User: What is the target, and where is the site?

Reply: It is a rhodanese domain-containing protein from Pseudomonadota, possibly just one domain of it. The site is mostly loops, bordered by a little helix and strand. All structures and outcomes here are computed rather than measured, with each substitution's effect inferred from a predicted complex.

User: The target sequence is: MPIRTGHRPSTTAATPHMQLDQQPQNPLSQALIEEISQLDGVFLAWSDRAPPNTVGFFLKPEEAKGAENAFMLSTEFAHVHPYPDHSLHLPVPEPLRSQAIEAGWAEPHPLAGYPTISDLMVMVYAPRDKGELAVVKTLVKSAWANASGRLG

The starting minibinder, 69 residues long, is: MSKYSFPNRKEVRKLFRDALQEVKAGDPGDKEEIVKKFIERLKALGFSDEEIKAIVKELYLWVKEGELI

Backbone model:
């Protein structure tokens, strides 16, 4: 996994956990949503917990075979924040979670490990270009693979 | 790993989601009753007072700031 260039984005230290800078003028969220929605068992819905217009990636119940910490509240395994944020929250399996944090792509959610929030939960920063989008897609696909029981 | 021991984590997530939806759909005056019922259900699952305090604190955090996940 390549190292993310530049400084980490500014983020809020508590909830709501938001990315505050480094978003591109032309966000790549729609391209991400289009690709992830094509993965087996995935359907889109508004996120269970996040504010309105947050697109959630869910698994059909029969495909949601991962451990409990692979999910948010229901079968939601990732979501994309709307304008102006464009960052993501998702549980990322180890060792990829630690690698993504170390390489500057992600940071822990401030409430990761609380009763209803996965201990794997991270924010993944909004991709600034197509190269960064490819890394972000890899992270979301890892969350999908974990949530669907394909890891292990 | 989780900081807390939750042998019924799936049930906690379900109860939490239900409580959250009731607060979103209900009148503001119903929050105390919703939280009281939520606590009673957690006690019935065998959670300790300390565990219940943490779960209830989490519910209040999302209400206060419009939490993003």
């Amino acid at each position: 996994m390549p190292i993310r260039t530049g400084h980490r984005p500014s983020t809020t230290a508590a909830t709501p956990h938001m990315q505050l800078d480094q978003q591109p003028q032309n966000p790549l969220s729609q391209a991400l949503i289009e690709e992830i929605s094509q993965l087996d068992g995935v359907f889109l819905a508004w996120s269970d917990r996040a504010p309105p217009n947050t697109v959630g990636f869910f698994l059909k119940p029969e495909e949601a075979k991962g451990a409990e910490n692979a999910f948010m509240l229901s079968t939601e395994f990732a979501h994309v924040h709307p304008y102006p944020d464009h960052s993501l929250h998702l549980p990322v399996p180890e060792p990829l979670r630690s690698q993504a944090i170390e390489a500057g792509w992600a940071e822990p959610h401030p409430l990761a490990g609380y009763p209803t929030i996965s201990d794997l939960m991270v924010m993944v920063y909004a991709p600034r270009d197509k190269g960064e989008l490819a890394v972000v897609k890899t992270l979301v696909k890892s969350a999908w693979a974990n949530a669907s029981g394909r890891l292990g | 790993m989780s900081k807390y021991s939750f042998p019924n984590r799936k049930e906690v997530r379900k109860l939490f989601r239900d409580a959250l939806q009731e607060v979103k759909a209900g009148d503001p005056g119903d929050k105390e009753e919703i939280v009281k019922k939520f606590i009673e259900r957690l006690k019935a699952l065998g959670f300790s007072d300390e565990e219940i305090k943490a779960i209830v604190k989490e519910l209040y955090l999302w209400v206060k700031e419009g939490e993003l996940i």

Is the A54→Y variant predicted to bind more or less avidly than this first reference?

Reply: About equally, so the reference stays. The starting binder has no reliable placement on the target. Y54, in its third helix, rests against target P115, but brings no clear benefit.

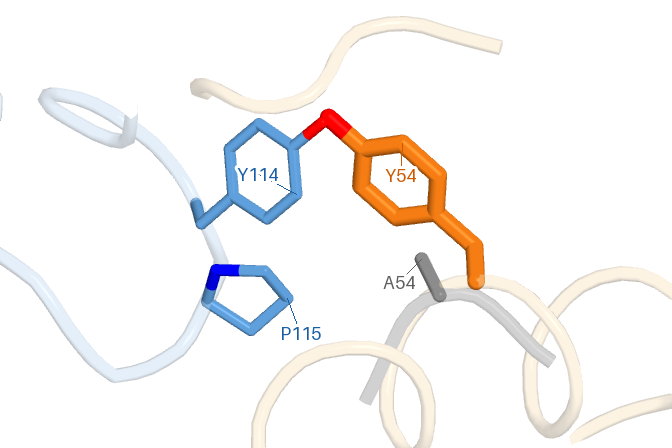
A54→Y near target Y114 and P115, with the old side chain gray, the new one orange and target residues blue. Throughout, dashed lines are the polar contacts of just the one model drawn; the discussion ignores those that don't recur across predictions.

User: Is predicted binding preserved, improved or reduced following A54→K?

Reply: Preserved, such as it is. With lysine the placement remains uncertain, so there are no contacts to interpret. The reference is unchanged.

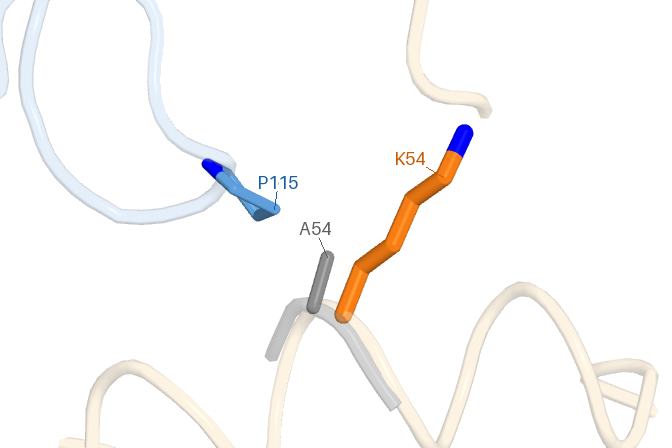
A54→K near target P115.

User: Is modelled binding gained or reduced with R13→K + E67→Y?

Reply: Gained, and this becomes the reference. The binder now has a defined position. K13, in the first helix, forms a salt bridge with target E68, hydrogen-bonds to the backbone of target E68, F71 and M72, and lies along L73 and T116. Y67, in the binder's tail, packs against target P51. Lysine's compact charged tip plausibly suits a cluster of backbone carbonyls, and aromatic rings pair well with proline, but either substitution could be responsible.

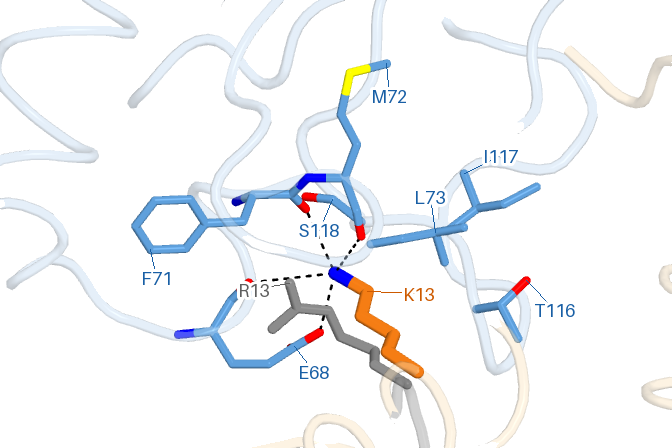
R13→K among target E68, F71, M72, L73 and T116.

User: Is this binder expected to be improved by E58→D?

Reply: It appears not; little changes, and the reference stays. In the third helix, E58 forms a salt bridge with target R49 and both packs against and hydrogen-bonds to target T116. The shorter aspartate keeps only the hydrogen bond, suggesting that the salt bridge is dispensable here.

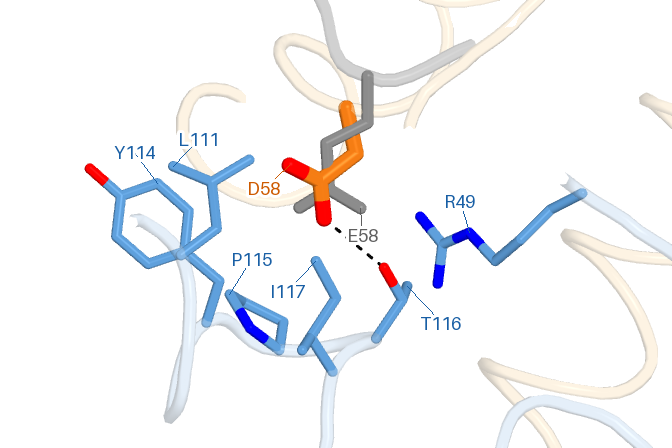
E58→D near target R49 and T116.

User: F16→Y + I69→E: keep or toss, by predicted binding?

Reply: Keep; binding improves, giving a new reference. Y16, in the first helix, lies against target R49, L73 and T116, as phenylalanine does. The visible change is at the binder's last residue. I69 only leans on target H89, whereas E69 hydrogen-bonds to target H79, H81 and H89, pairs backbones with H17, and packs against A50 and P51. An acidic end plausibly suits this histidine cluster, though the two substitutions cannot be separated.

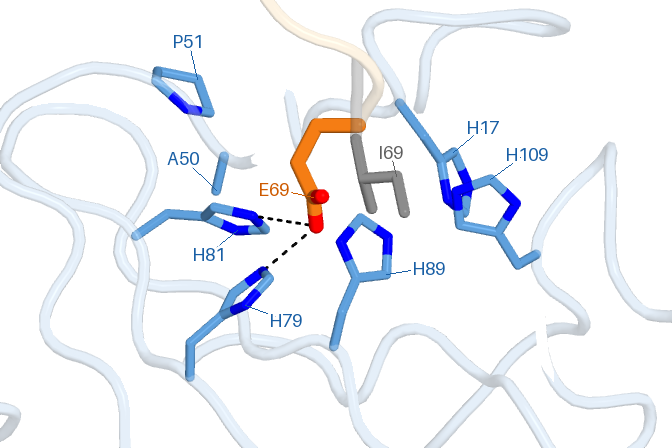
I69→E among target H17, H79, H81 and H89.

User: Is the R9→L + E69→Q variant predicted to bind more or less avidly than the reference?

Reply: Far less avidly, so it is dropped. R9, in the first helix, forms a salt bridge with target E68 and hydrogen-bonds to the backbone of target Y114, P115 and I117. Leucine's side chain can do neither and merely rests on E68. The neutral Q69 still touches target A50 and H89 but loses the hydrogen bonds to the histidines. Both polar networks go at once, so their shares are unknown.

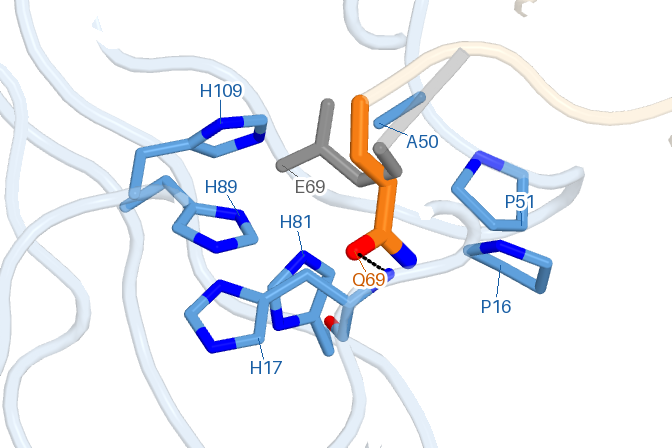
E69→Q near target A50, H81 and H89.

User: Is modelled binding preserved, improved or reduced following K3→H + E69→L?

Reply: Reduced, so the reference stands. K3, in the binder's opening loop, lies against target Y114, while H3 finds no lasting partner. L69 leaves the histidines and only grazes target P16 and R49, and binder Y67 comes off target P51. A hydrocarbon side chain seems ill suited to that polar cluster, although H3 may contribute.

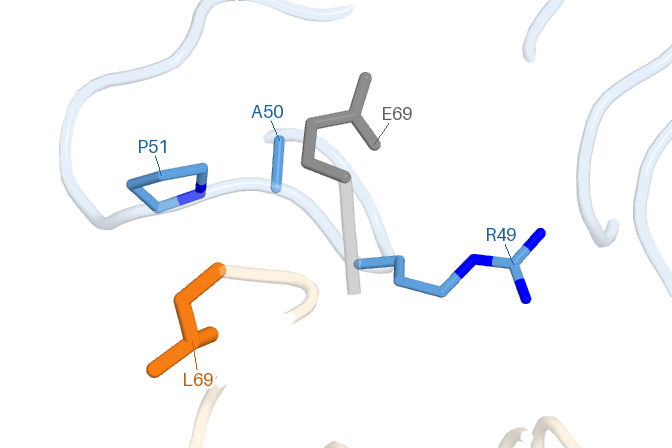
E69→L near target R49, A50 and P51, with the old binder laid onto the new pose.

User: Is predicted binding gained or reduced with I55→V?

Reply: Neither; it is about the same, and I55 stays. Both branched side chains pack against target P115 from the third helix. With the smaller valine, binder A54 also reaches that proline while E58 leaves it, so this spot seems to tolerate a little repacking.

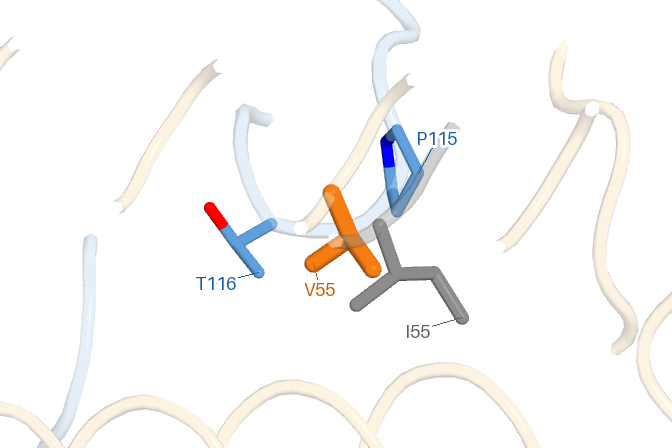
I55→V near target P115 and T116.

User: Is this binder expected to be improved by F6→L?

Reply: It appears not; binding worsens, and F6 stays. Both residues meet target P115 from the opening loop, so a lost partner is not the explanation. A flat aromatic face may simply cover the proline ring better than leucine can.

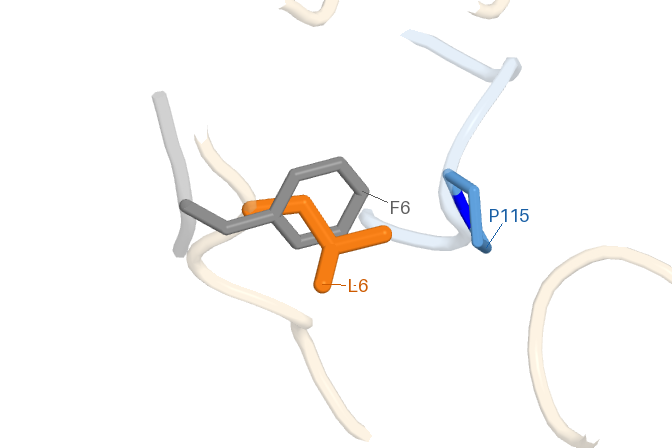
F6→L beside target P115.

User: Y4→F + L68→Q: keep or toss, by modelled binding?

Reply: Toss; binding worsens. Y4 packs against target Y114 and P115 and pairs backbones with G113, whereas F4 keeps only P115. In the tail, L68 nestles against target T15, R49 and I117, but the polar Q68 just brushes P52. Both ends of the binder lose packing, and either could account for the decline.

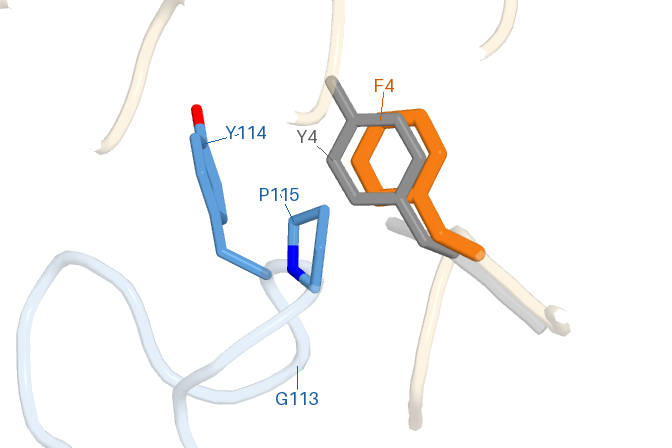
Y4→F near target G113, Y114 and P115.

User: Is the Y4→Q + E58→A variant predicted to bind more or less avidly than the reference?

Reply: Far less avidly, and it is discarded. Q4 trades the tyrosine's contacts with target G113 to P115 for a hydrogen bond to D119. Alanine cannot replace E58's salt bridge to target R49, its hydrogen bonds to T116 or its packing along Y114 to T116. Binder W62 also leaves R49. Loosening the same target loop from two positions probably explains the size of the drop.

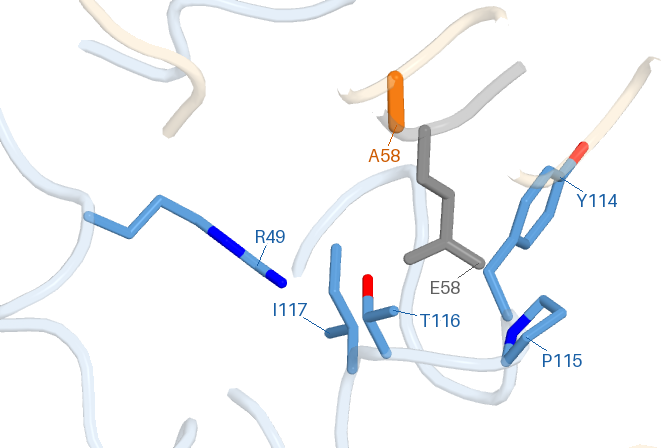
E58→A near target R49, Y114, P115 and T116.

User: Is modelled binding preserved, improved or reduced following R9→Y?

Reply: Greatly reduced, so R9 stays. Tyrosine still touches target E68 and hydrogen-bonds to the P115 backbone, but the salt bridge and the bonds to target Y114 and I117 disappear. Binder F6 also slips off P115. This lone substitution suggests that the site needs arginine's positive charge and multiple hydrogen-bond donors, which neither tyrosine nor leucine offers.

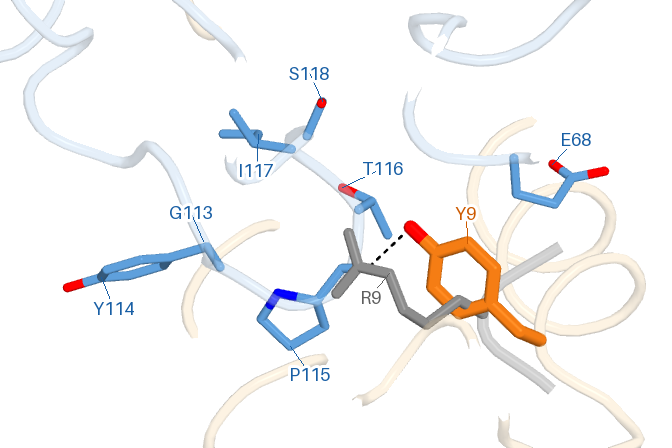
R9→Y among target E68, Y114, P115 and I117.

User: Is predicted binding gained or reduced with K24→R?

Reply: Reduced, and the reference holds. From the first helix, both residues hydrogen-bond to the backbone of target D48. Binder K3 loses touch with target Y114, but that is far from the substitution, and the contacts offer no clear explanation.

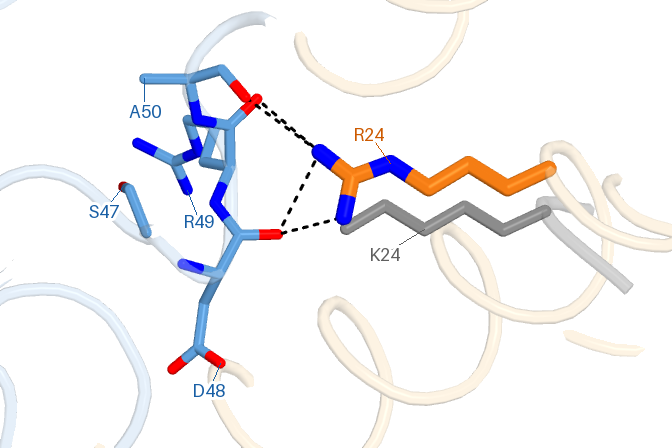
K24→R near target S47, D48 and R49.

User: Is this binder expected to be improved by F6→I + K24→R?

Reply: It appears not; binding worsens, and neither is kept. I6 still meets target P115, and R24 still bonds to the target D48 backbone. Since R24 is unfavorable alone, this says little about isoleucine, beyond its failure to compensate.

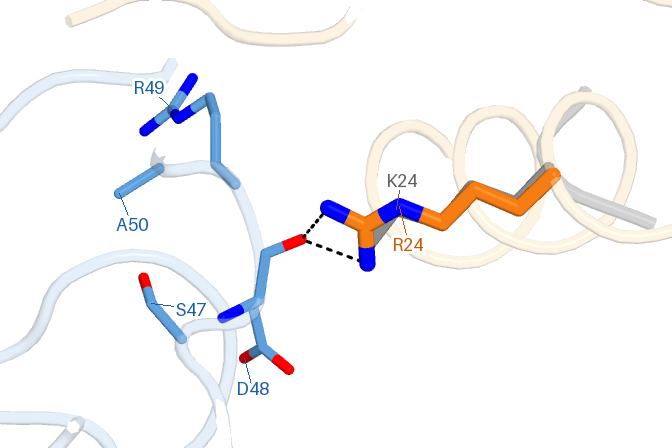
K24→R, made together with F6→I, near target D48 and R49.

User: Y16→F + E58→A: keep or toss, by predicted binding?

Reply: Toss; binding worsens. F16 retains the tyrosine's packing against target R49, L73 and T116. A58 only skims R49 and T116, without glutamate's polar bonds, and binder R9 loses its bond to the target P115 backbone. The contacts point toward position 58, though the missing hydroxyl at 16 may also matter.

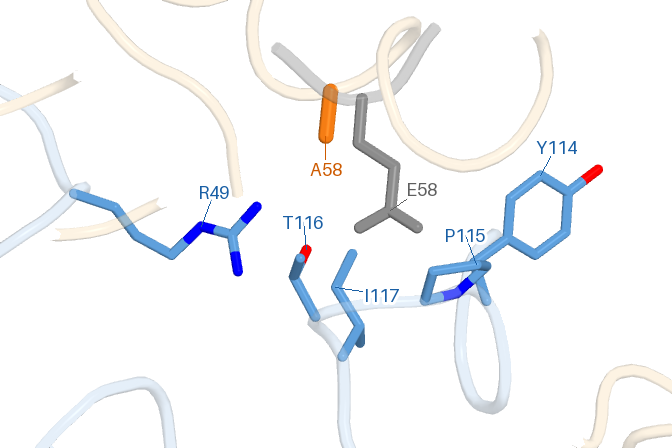
E58→A near target R49, P115 and T116.

User: Is the S48→T + E69→L variant predicted to bind more or less avidly than the reference?

Reply: Less avidly, so it is set aside. Position 48 sits in a binder loop and makes no lasting target contact with either residue. L69 rests on target A50 and makes a backbone hydrogen bond to H109, but loses target H17, H79, H81 and H89. That loss is the likelier cause, in line with the earlier replacements of E69.

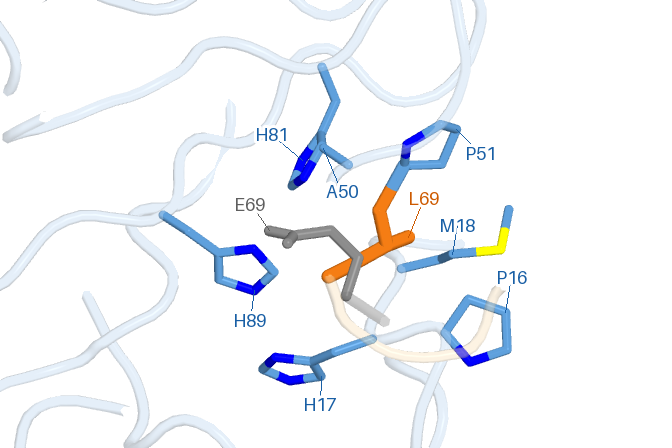
E69→L near target H17, A50, H81 and H89.

User: Is modelled binding preserved, improved or reduced following K31→L?

Reply: Improved, making this the reference. Neither residue at this second-helix position makes steady contact with the target. Elsewhere, binder Y4 shifts from target G113 and Y114 to N69, binder L68 gains a backbone hydrogen bond to target H109, and binder E69 meets target R49. Leucine might steady the binder's fold, but the contacts do not establish a cause.

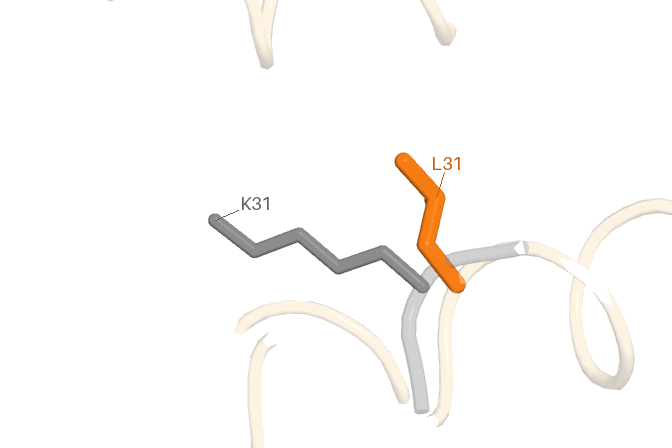
K31→L, with no target residue close enough to be drawn.

User: Is predicted binding gained or reduced with G29→S?

Reply: Neither; it is essentially unchanged, and G29 stays. This second-helix position is also away from the target with either residue. Binder Y4 loses its contact with target N69 at no apparent cost.

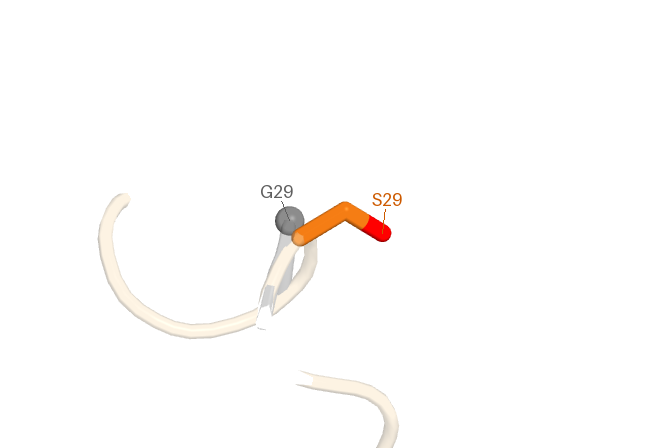
G29→S, with no target residue near enough to appear.

User: Is this binder expected to be improved by E58→L + W62→F?

Reply: It appears not; binding worsens, so both are dropped. L58 still packs against target P115 but cannot make glutamate's hydrogen bonds to T116. F62, a turn further along the third helix, lies against target R49 as tryptophan does, with a smaller ring. The T116 bond is a plausible cause, since aspartate keeps it and is tolerated, but F62 may share the blame.

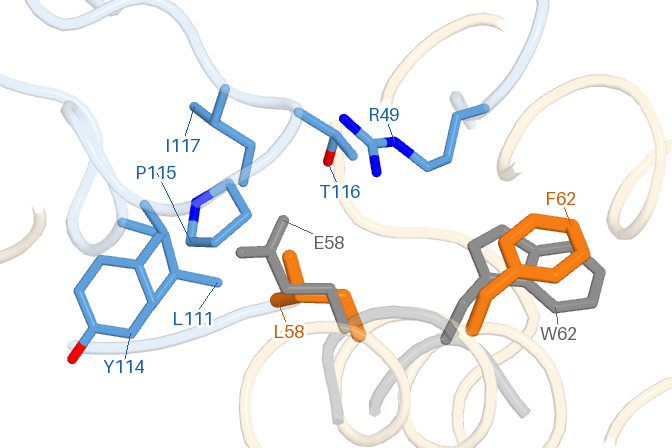
E58→L + W62→F near target R49, P115 and T116.

User: Which design is best overall?

Reply: The one carrying R13→K + F16→Y + K31→L + E67→Y + I69→E. It has a confidently modelled interface and is predicted to bind far better than the start.

Its sequence is: MSKYSFPNRKEVKKLYRDALQEVKAGDPGDLEEIVKKFIERLKALGFSDEEIKAIVKELYLWVKEGYLE

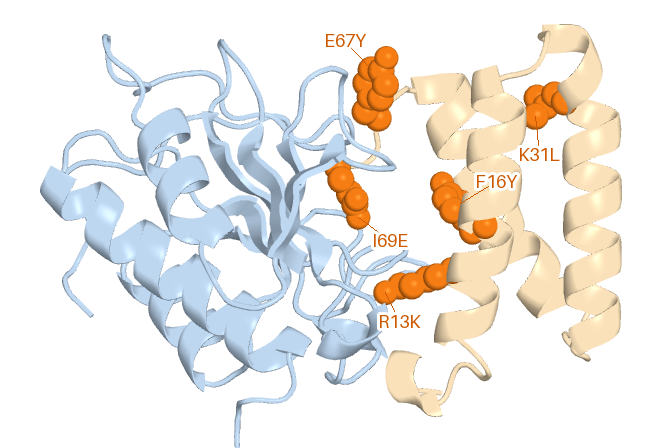
The final complex, with the target pale blue, the binder pale orange and side chains that differ from the start as orange spheres.

User: What does this target want from a binder?

Reply: The predictions favor positive hydrogen-bond donors on the first helix. R9 and K13 both pair with target E68 and bond to nearby backbone, with R9 the most directly supported. Further along, binder R17 and K24 engage target D48, and lysine is preferred to arginine at 24.

Around target P115 they favor aromatic F6 and a branched side chain at 55, either isoleucine or valine. Position 58 does best with an acid that hydrogen-bonds to target T116. Binder Y16, L20, W62 and L68 pack around target R49, and Y67 covers target P51 and P52, though these are not tested singly.

At the binder's end they favor glutamate. In the final model, E69 forms a salt bridge with target R49 while its backbone bonds to target H79, H81 and H89. Away from the interface, leucine is preferred to lysine at 31.

The predictions argue against losing arginine at 9 or the ring at 6. With less certainty, because those substitutions come in pairs, they also disfavor replacing Y4 or L68, nonpolar residues at 58, and uncharged residues at 69.